# Mutations in a nanobody directed at a Streptomyces acyl carrier protein

The target is an acyl carrier protein from Streptomyces: MSAMYDRLVDLLVDRFEVDRSEIGPDTRFEDLDMDSLFLVELLLVIQSEFKVDIAEDAATPGDTITAVAELIARESAPAATATTAERA

The starting nanobody, numbered sequentially like the target, is: QVQLVESGGGLVQPGGSLRLSCAASGRSFSFENIRTLAWFRQAPGQGLEAVATIRISKGRIYYADSVKGRFTISRDNSKNTLYLQMNSLRAEDTAVYYCAAVGKRDWDTDYWGQGTLVTVSS

Structure prediction before any mutation:
Amino acid sequence: MSAMYDRLVDLLVDRFEVDRSEIGPDTRFEDLDMDSLFLVELLLVIQSEFKVDIAEDAATPGDTITAVAELIARESAPAATATTAERA
Amino acid sequence: QVQLVESGGGLVQPGGSLRLSCAASGRSFSFENIRTLAWFRQAPGQGLEAVATIRISKGRIYYADSVKGRFTISRDNSKNTLYLQMNSLRAEDTAVYYCAAVGKRDWDTDYWGQGTLVTVSS
């Protein structure tokens, strides 16, 4: 898992009180009972906490945690090794 | 389809109060079929900010730190109306305020109003 994936999981658990046992790399935000407005709020928090310029509408509930972590990684720093989406 | 219309914006002095309303309508639309209702705002030249959110399925209300204790979000399901009571207004509350909603069945589709301008100035 990328370092950005771990940071995003920590944010979800610590800030948004998501159960860590419910989160995997293929988990979608809608699997965590998260809708598009939750994602707007989340992306605004990510902009502030991670100091990245990500549009607040850059993700949907159908996106996986991994997909959003990849987005954050692209916007914050060059990745040394790309992390690919995994099988379900 | 769902239509959200904000009202109640205007010019108000610092320290004053204002109540924003957001009426929701549509053929079969009812706030009973909504899972999340929210107010967002955007000040001139600034990014979007979440102001207050009701997550109905979770029974939780969120407020931005900048408005806690001054703003109150509420709803009236019989009127399909969301409210934002804004007290002790400050110049930095000047913004276009947007009402937003997500339905229980369509989680990746959010509905937004056109916005209502609130100006806090002497």
């Amino acid at each position: 898992m990328s370092a950005m994936y771990d940071r995003l999981v920590d944010l979800l658990v610590d800030r948004f009180e998501v159960d860590r046992s419910e989160i995997g790399p293929d988990t979608r935000f809608e699997d965590l009972d998260m809708d598009s407005l939750f994602l707007v709020e989340l992306l605004l928090v990510i902009q502030s906490e991670f100091k990245v310029d990500i549009a607040e509408d850059a993700a949907t509930p159908g996106d996986t945690i991994t997909a959003v972590a990849e987005l954050i990684a692209r916007e914050s720093a060059p990745a040394a090794t790309a992390t690919t989406a995994e099988r379900a | 389809q769902v239509q959200l219309v904000e009202s109640g914006g205007g010019l108000v002095q610092p320290g004053g109060s204002l109540r924003l309303s957001c009426a929701a309508s549509g053929r079969s639309f009812s706030f009973e079929n909504i899972r999340t209702l929210a107010w967002f705002r955007q000040a001139p030249g600034q990014g979007l900010e979440a102001v207050a959110t009701i997550r109905i399925s979770k029974g939780r209300i969120y407020y931005a730190d900048s408005v806690k204790g001054r703003f109150t979000i509420s709803r009236d399901n019989s009127k399909n109306t969301l409210y934002l009571q804004m007290n002790s207004l400050r110049a930095e509350d000047t913004a276009v305020y947007y009402c937003a909603a997500v339905g229980k069945r369509d989680w990746d589709t959010d509905y937004w109003g056109q916005g209502t301008l609130v100006t806090v100035s002497s």

Nothing here has been tested at the bench, and all structures and effects on binding are computed predictions.

## Thr53Asn + Val102Arg

The binder receives Thr53Asn + Val102Arg, and the predicted outcome is a decline in binding. In the starting design, which remains the incumbent, Val102 in CDR3 rests against target Asp35 and Leu37, while binder Thr53 only grazes target Glu41. The mutant cannot be placed reliably on the target. Arginine may be too long and polar for the valine's site, but the two mutations are not separated.

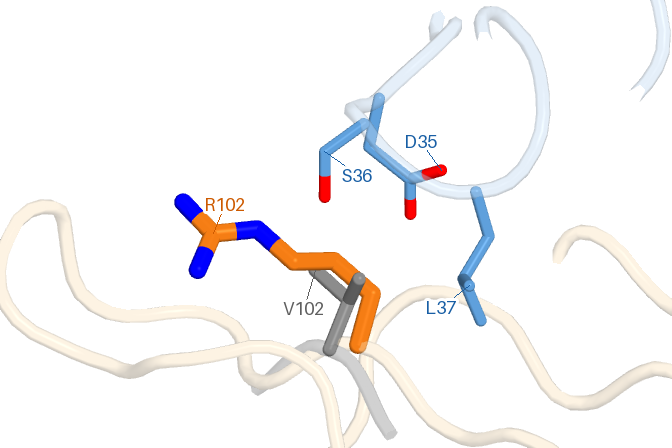
Val102Arg beside target Asp35, Ser36 and Leu37, with the old side chain in gray, the new one in orange and target residues in blue. Here and below, any dashes link polar atoms that lie close in one sampled model; the description keeps to bonds found in a majority of the models.

## Tyr62Asn + Ala100Trp + Val102Lys + Trp107His

With Tyr62Asn + Ala100Trp + Val102Lys + Trp107His in place, the binder is predicted to underperform the incumbent. Binder Ala100 and Val102 originally lie against target Leu37, Tyr62 against target Glu41, and Trp107 against target Glu30 and Asp33. No dependable pose emerges for the mutant. Added bulk and charge around the target's leucine are one plausible cause.

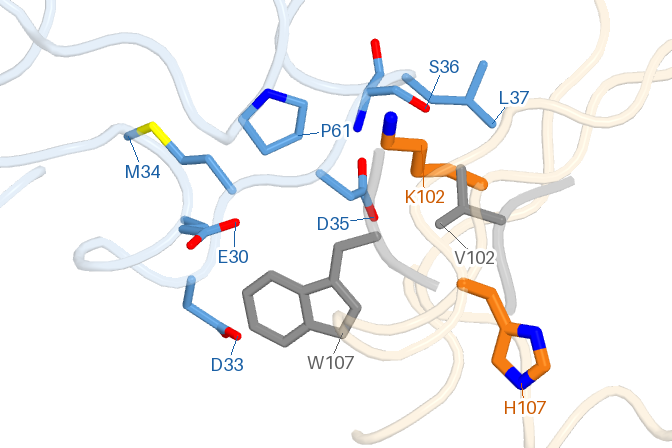
Trp107His and Val102Lys, superimposed on the incumbent's pose, near target Glu30, Asp33, Asp35 and Leu37.

## Thr36Trp + Lys58Arg + Ala100Glu + Trp107Met

Predicted affinity following Thr36Trp + Lys58Arg + Ala100Glu + Trp107Met decreases relative to the incumbent. Binder Thr36 had hydrogen-bonded to target Asp35 and, together with binder Ala100, touched target Leu37. A large ring and a carboxylate may fit poorly there, but the mutant's position is uncertain and no single mutation can be blamed.

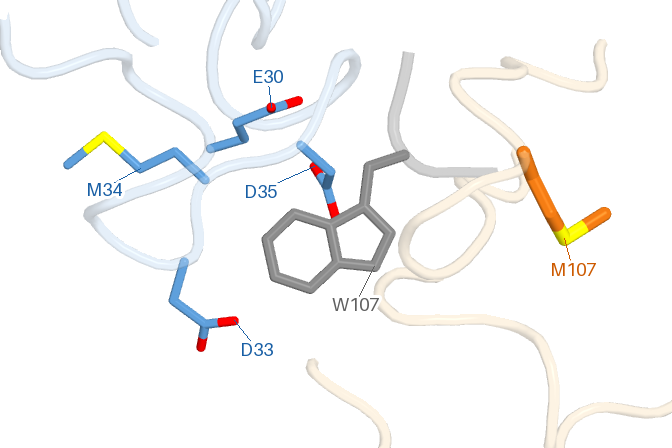
Trp107Met, overlaid on the incumbent's pose, with target Glu30, Asp33, Met34 and Asp35.

## Thr36Val + Tyr62Arg

The mutations Thr36Val + Tyr62Arg are introduced, and modelled binding declines. Valine keeps the shape of threonine but lacks the hydroxyl that bonds to target Asp35, and arginine replaces the ring that lay against target Glu41. Either loss could matter. The mutant has no well-defined pose, so there is no evidence that the arginine pairs with that glutamate.

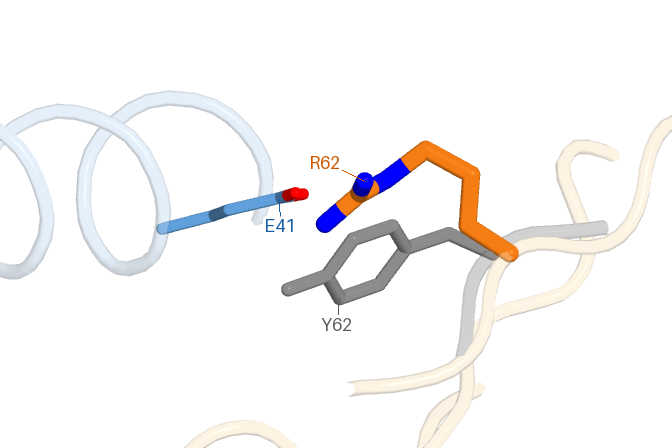
Tyr62Arg, placed on the incumbent's pose, next to target Glu41.

## Lys58Arg

With Lys58Arg in place, the binder is predicted to roughly match the incumbent. Arginine reproduces the lysine's packing and salt bridge with target Asp33, as expected of another long, basic side chain. Binder Ser57 gains a hydrogen bond to the same aspartate without evident benefit, and the mutation is not kept.

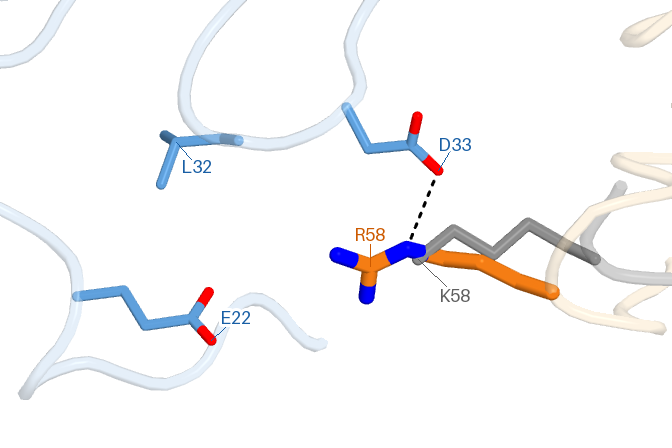
Lys58Arg with target Glu22, Leu32 and Asp33.

## Arg35His + Thr36Arg + Val102Lys + Trp107Arg

After Arg35His + Thr36Arg + Val102Lys + Trp107Arg, computed affinity falls below the incumbent's. Binder Arg35 had formed salt bridges with target Asp33 and Asp35, which a shorter, mostly neutral histidine is unlikely to reproduce. The mutant's placement is unresolved, but the result suggests that adding basic residues is not enough, even on an acidic surface.

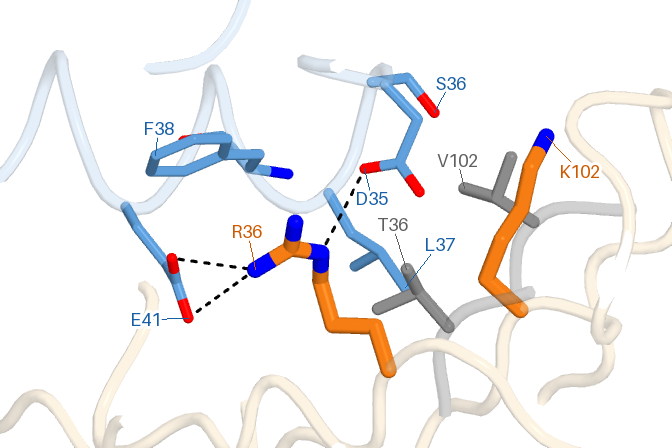
Thr36Arg and Val102Lys near target Asp35, Leu37, Phe38 and Glu41.

## Trp107Met

Trp107Met is made alone, and the predicted outcome is an improvement in binding. Methionine retains the tryptophan's contacts with target Glu30 and Asp33 and its main-chain hydrogen bond with target Ser36. It also reaches target Met34, Asp35 and Pro61, and its backbone bonds further to that serine. A flexible chain probably follows this surface better than a rigid ring. The mutant becomes the incumbent, so a useful mutation was hidden in an earlier losing combination.

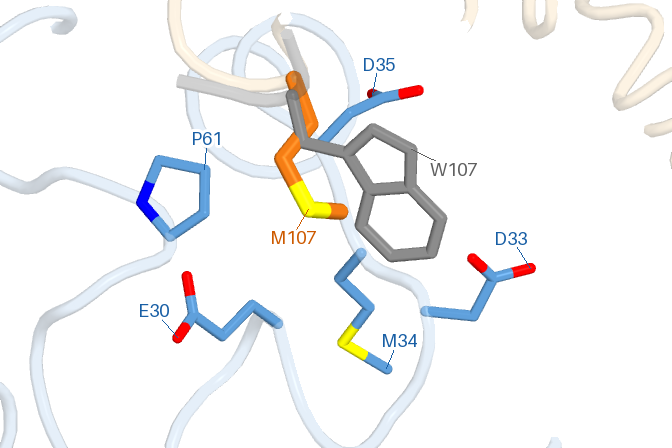
Trp107Met among target Glu30, Asp33, Met34, Asp35 and Pro61.

## Arg35Trp + Thr36Asp + Arg55Asn + Ala101Tyr

Carrying Arg35Trp + Thr36Asp + Arg55Asn + Ala101Tyr, the binder is expected to underperform the incumbent. It adopts a different pose, in which binder position 35 trades salt bridges with target Asp33 and Asp35 for contact with target Phe16, Glu17 and Phe38. Binder Asp36 sits close to the like charge of target Glu41, and the new Asn55 and Tyr101 make no lasting contact. Losing the polar anchors in CDR1 may explain the shift.

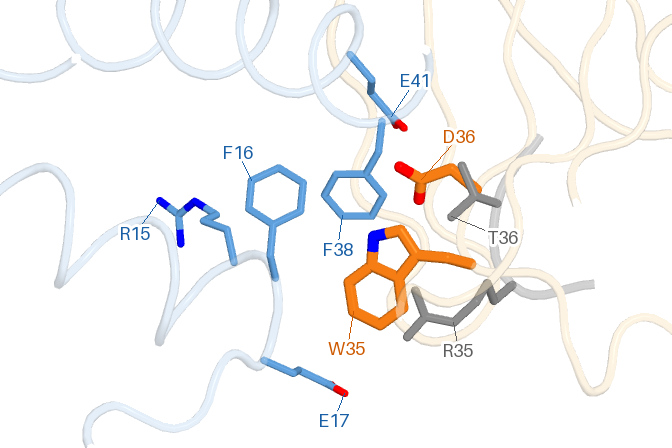
Arg35Trp and Thr36Asp near target Phe16, Glu17, Phe38 and Glu41, with the incumbent superimposed on the mutant's pose.

## Met107Asn

Predicted affinity following Met107Asn decreases. Asparagine preserves the backbone hydrogen bonds to target Ser36, but its packing shrinks to target Asp35 alone. Binder Asp110 also loses hold of target Ser36 and Leu37, although binder Ala38 now meets that leucine. The advantage of methionine therefore appears to lie in its long, nonpolar side chain.

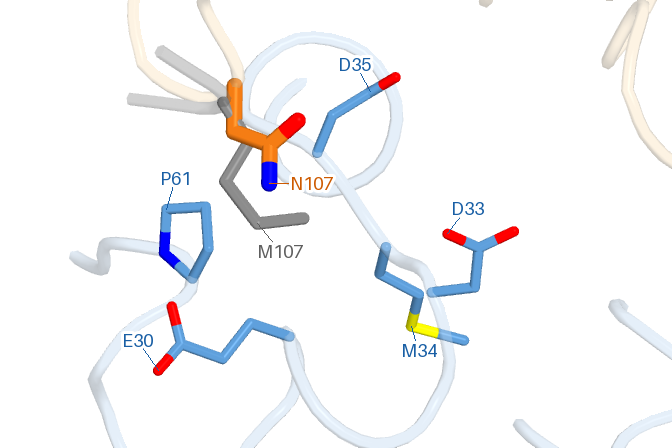
Met107Asn with target Glu30, Asp33, Met34, Asp35 and Pro61.

## Thr36Ser + Arg55Tyr + Ser57Ala + Lys58Arg

The binder receives Thr36Ser + Arg55Tyr + Ser57Ala + Lys58Arg, and the outcome is a large decline in predicted binding. In the incumbent, Thr36 engages target Asp35 and Leu37, Lys58 leans on target Asp33, and Arg55 and Ser57 only brush the surface. Alanine removes a hydroxyl that can bond to target Asp33, but without a credible pose the contacts do not explain so large a drop.

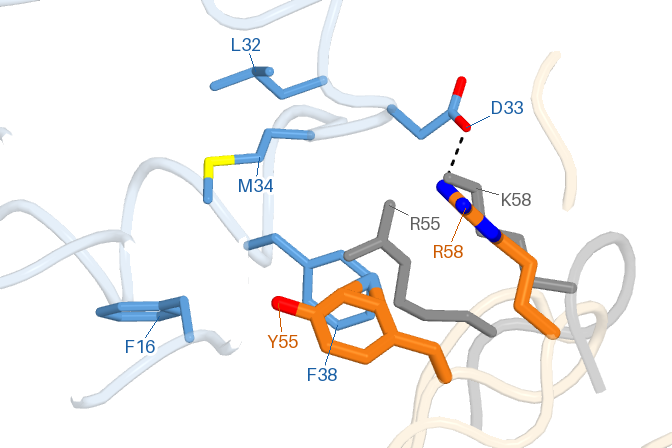
Arg55Tyr and Lys58Arg near target Phe16, Leu32, Asp33 and Phe38.

## Arg35Ile + Ala101Gly

With Arg35Ile + Ala101Gly in place, the modelled binder underperforms the incumbent. Isoleucine cannot replace the arginine's salt bridges to target Asp33 and Asp35. Binder Ala101 hardly reaches target Leu37, though glycine could loosen CDR3. The lost charge is a likely cause, but the mutant's pose is too uncertain to check.

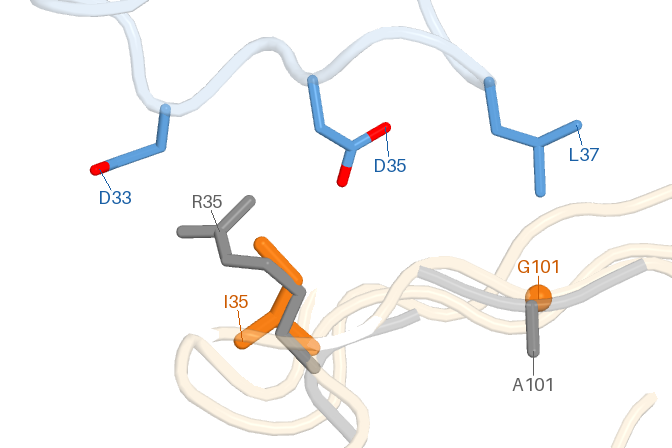
Arg35Ile and Ala101Gly with target Asp33, Asp35 and Leu37.

## Thr36Ser

Computed affinity following Thr36Ser is approximately maintained. Serine keeps the hydrogen bond to target Asp35 but, lacking a methyl group, no longer touches target Leu37. Binder Arg35 also loses its salt bridge to target Asp35. The hydroxyl thus seems to be the more important part of the threonine. The incumbent is unchanged.

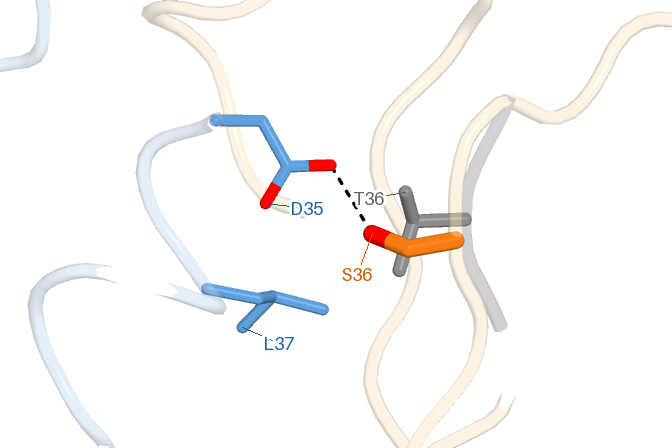
Thr36Ser beside target Asp35 and Leu37.

## Arg55Tyr + Gly103Phe

The mutations Arg55Tyr + Gly103Phe are introduced, and predicted binding improves. Whereas binder Arg55 only skimmed target Phe38, tyrosine lies against Phe38 and Glu41 and hydrogen-bonds to the latter. A ring bearing a hydroxyl plausibly suits this mixed aromatic and acidic patch. Binder Phe103 makes no persistent contact, although an effect on loop shape cannot be excluded.

Elsewhere, binder Leu48 meets target Glu56 and the backbone of binder Asp110 bonds to target Ser36. Binder Met107 leaves target Pro61, and binder Asp108 approaches the like charge of target Glu30. Both mutations are carried forward.

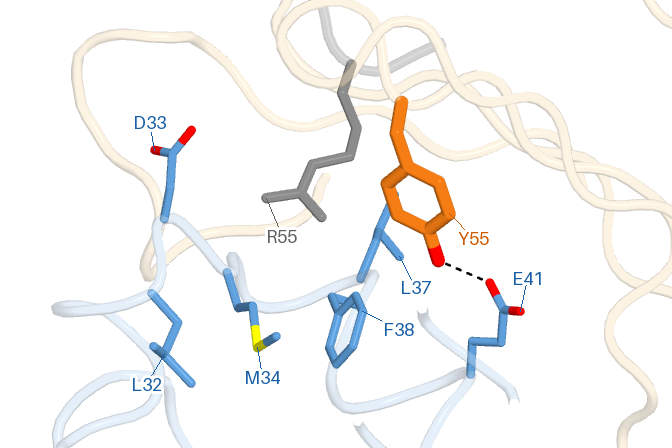
Arg55Tyr with target Met34, Leu37, Phe38 and Glu41.

## Thr36Ser + Lys58Arg + Asp108Asn + Asp110Ile

With Thr36Ser + Lys58Arg + Asp108Asn + Asp110Ile in place, the binder is predicted to outperform the incumbent. Asp108Asn removes the negative charge near target Glu30, and the new residue bonds through its backbone to target Ser36. Asp110Ile gives up hydrogen bonds to that serine but sets a nonpolar side chain against it and target Leu37. Binder Ser36 keeps the threonine's contacts, whereas binder Arg58 is only loosely engaged.

Binder Arg60 gains a salt bridge with target Glu17, and binder Ala38 and Met107 meet target Leu37 and Pro61, respectively, while binder Arg35, Leu48 and Ala100 give up some contact. Thr36Ser and Lys58Arg were each about neutral alone in earlier backgrounds, which points to the aspartate replacements, though neither is isolated. All four mutations enter the incumbent.

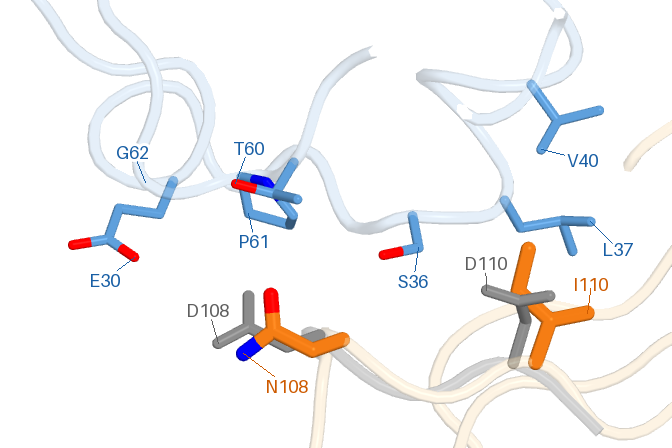
Asp110Ile and Asp108Asn near target Glu30, Ser36, Leu37 and Pro61.

## Ser57His + Met107His

Following Ser57His + Met107His, predicted affinity decreases. Binder His57 keeps the serine's hydrogen bond to target Asp33 and adds packing and a bond to its backbone, which binder Arg35 also reaches. Binder His107 retains most of the methionine's contacts but loses target Glu30. The decline fits a preference for methionine at 107, although His57 may carry a cost despite its added contacts.

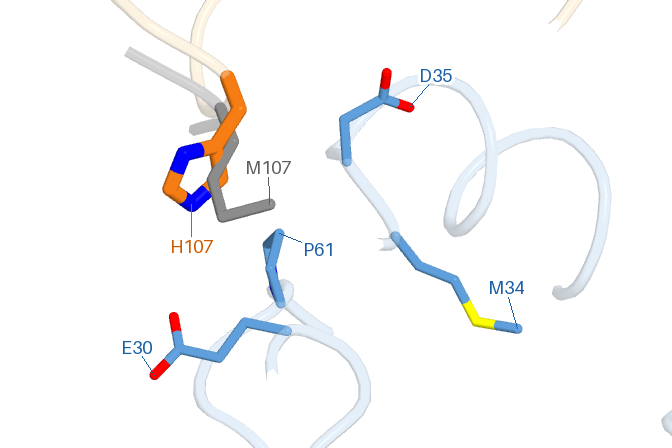
Met107His with target Glu30, Met34, Asp35 and Pro61.

## Leu37Thr + Arg58Lys

The binder receives Leu37Thr + Arg58Lys, and computed binding declines. Binder residue 37 makes only marginal contact with the target's own Leu37, before and after. Binder Lys58 gains a hydrogen bond to the backbone of target Leu32, while binder Ser36 parts from target Leu37. These small changes explain little, and the binder's leucine may instead help to shape CDR1.

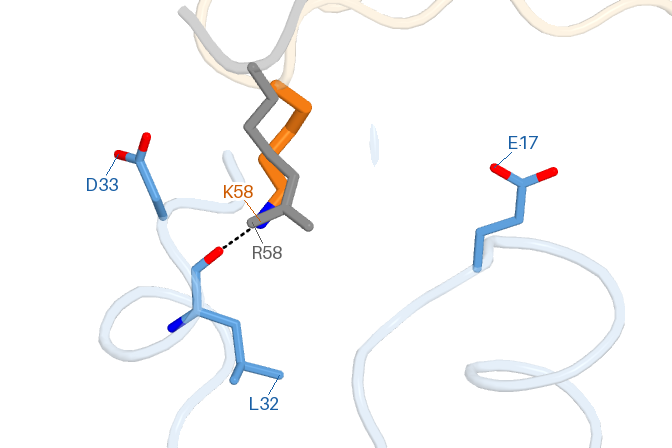
Arg58Lys near target Glu17, Leu32 and Asp33.

## Arg35Lys

With Arg35Lys in place, the binder is expected to perform about as well as the incumbent. Lysine keeps the salt bridge to target Asp33 and bonds to its backbone, but touches target Asp35 without pairing with it. Binder Asp65 gains a salt bridge with target Arg15. Either basic residue appears acceptable, and the incumbent keeps arginine.

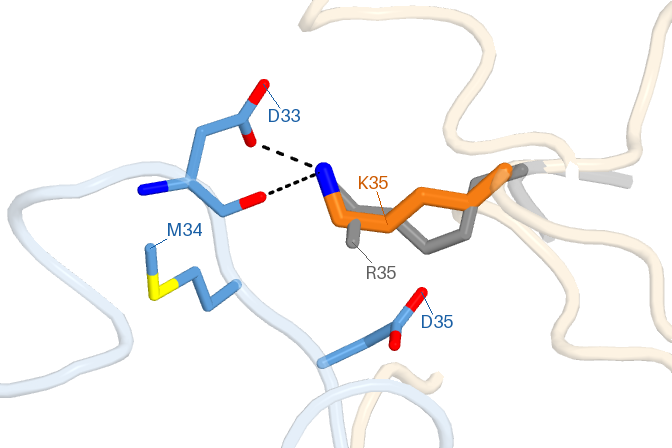
Arg35Lys beside target Asp33, Met34 and Asp35.

## Ala38Met + Tyr62Ile

Predicted affinity following Ala38Met + Tyr62Ile decreases sharply. Binder Ile62 still touches target Phe16 but lacks the tyrosine's hydrogen bond to its backbone. Binder Met38 extends the alanine's contact with target Leu37 to Glu41, binder Ala100 returns to that leucine, and binder Arg58 pairs with target Glu22. The lost bond or crowding by methionine may outweigh these gains, but the contacts do not account for the size of the fall.

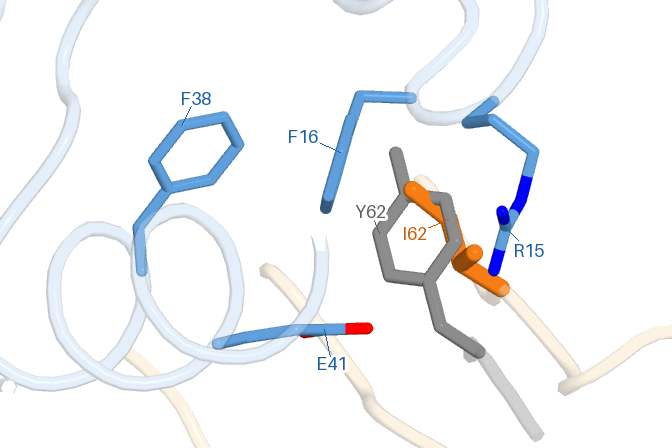
Tyr62Ile with target Arg15, Phe16, Phe38 and Glu41.

## The final design and the target's preferences

The best design overall carries Thr36Ser + Arg55Tyr + Lys58Arg + Gly103Phe + Trp107Met + Asp108Asn + Asp110Ile. It is predicted to bind far better than the starting nanobody, with moderate confidence in the modelled interface.

Its sequence is: QVQLVESGGGLVQPGGSLRLSCAASGRSFSFENIRSLAWFRQAPGQGLEAVATIYISRGRIYYADSVKGRFTISRDNSKNTLYLQMNSLRAEDTAVYYCAAVFKRDMNTIYWGQGTLVTVSS

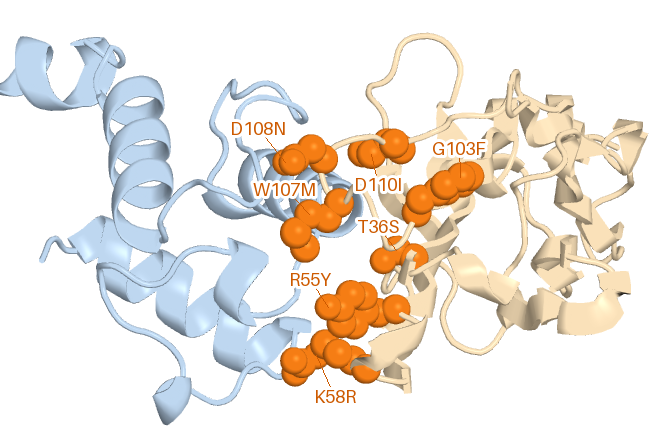
The whole final complex, with the target in pale blue, the binder in pale orange and side chains that differ from the start as orange spheres.

The predictions favor a largely nonpolar surround for target Leu37, supplied by binder Ala38, Phe40, Val102 and Ile110. Beside it, target Asp33 and Asp35 are best met by a basic residue at binder position 35 and small hydroxyl-bearing residues at 36 and 57. In CDR3, flexible methionine is the preferred residue of those tried at 107, and the backbone at 107 and 108 holds target Ser36. In CDR2, the favored design sets Tyr55 and Tyr62 against target Phe38 and Phe16, respectively, while Thr53 bonds to target Glu41 and Arg60 pairs with target Glu17.

The predictions disfavor bulky or charged residues at binder positions 36, 100 and 102, loss of the positive charge at 35, and replacement of Tyr62. They also prefer uncharged residues to aspartate at 108 and 110. These cautions rest on combined mutations, so they are less secure than the preference for Met107.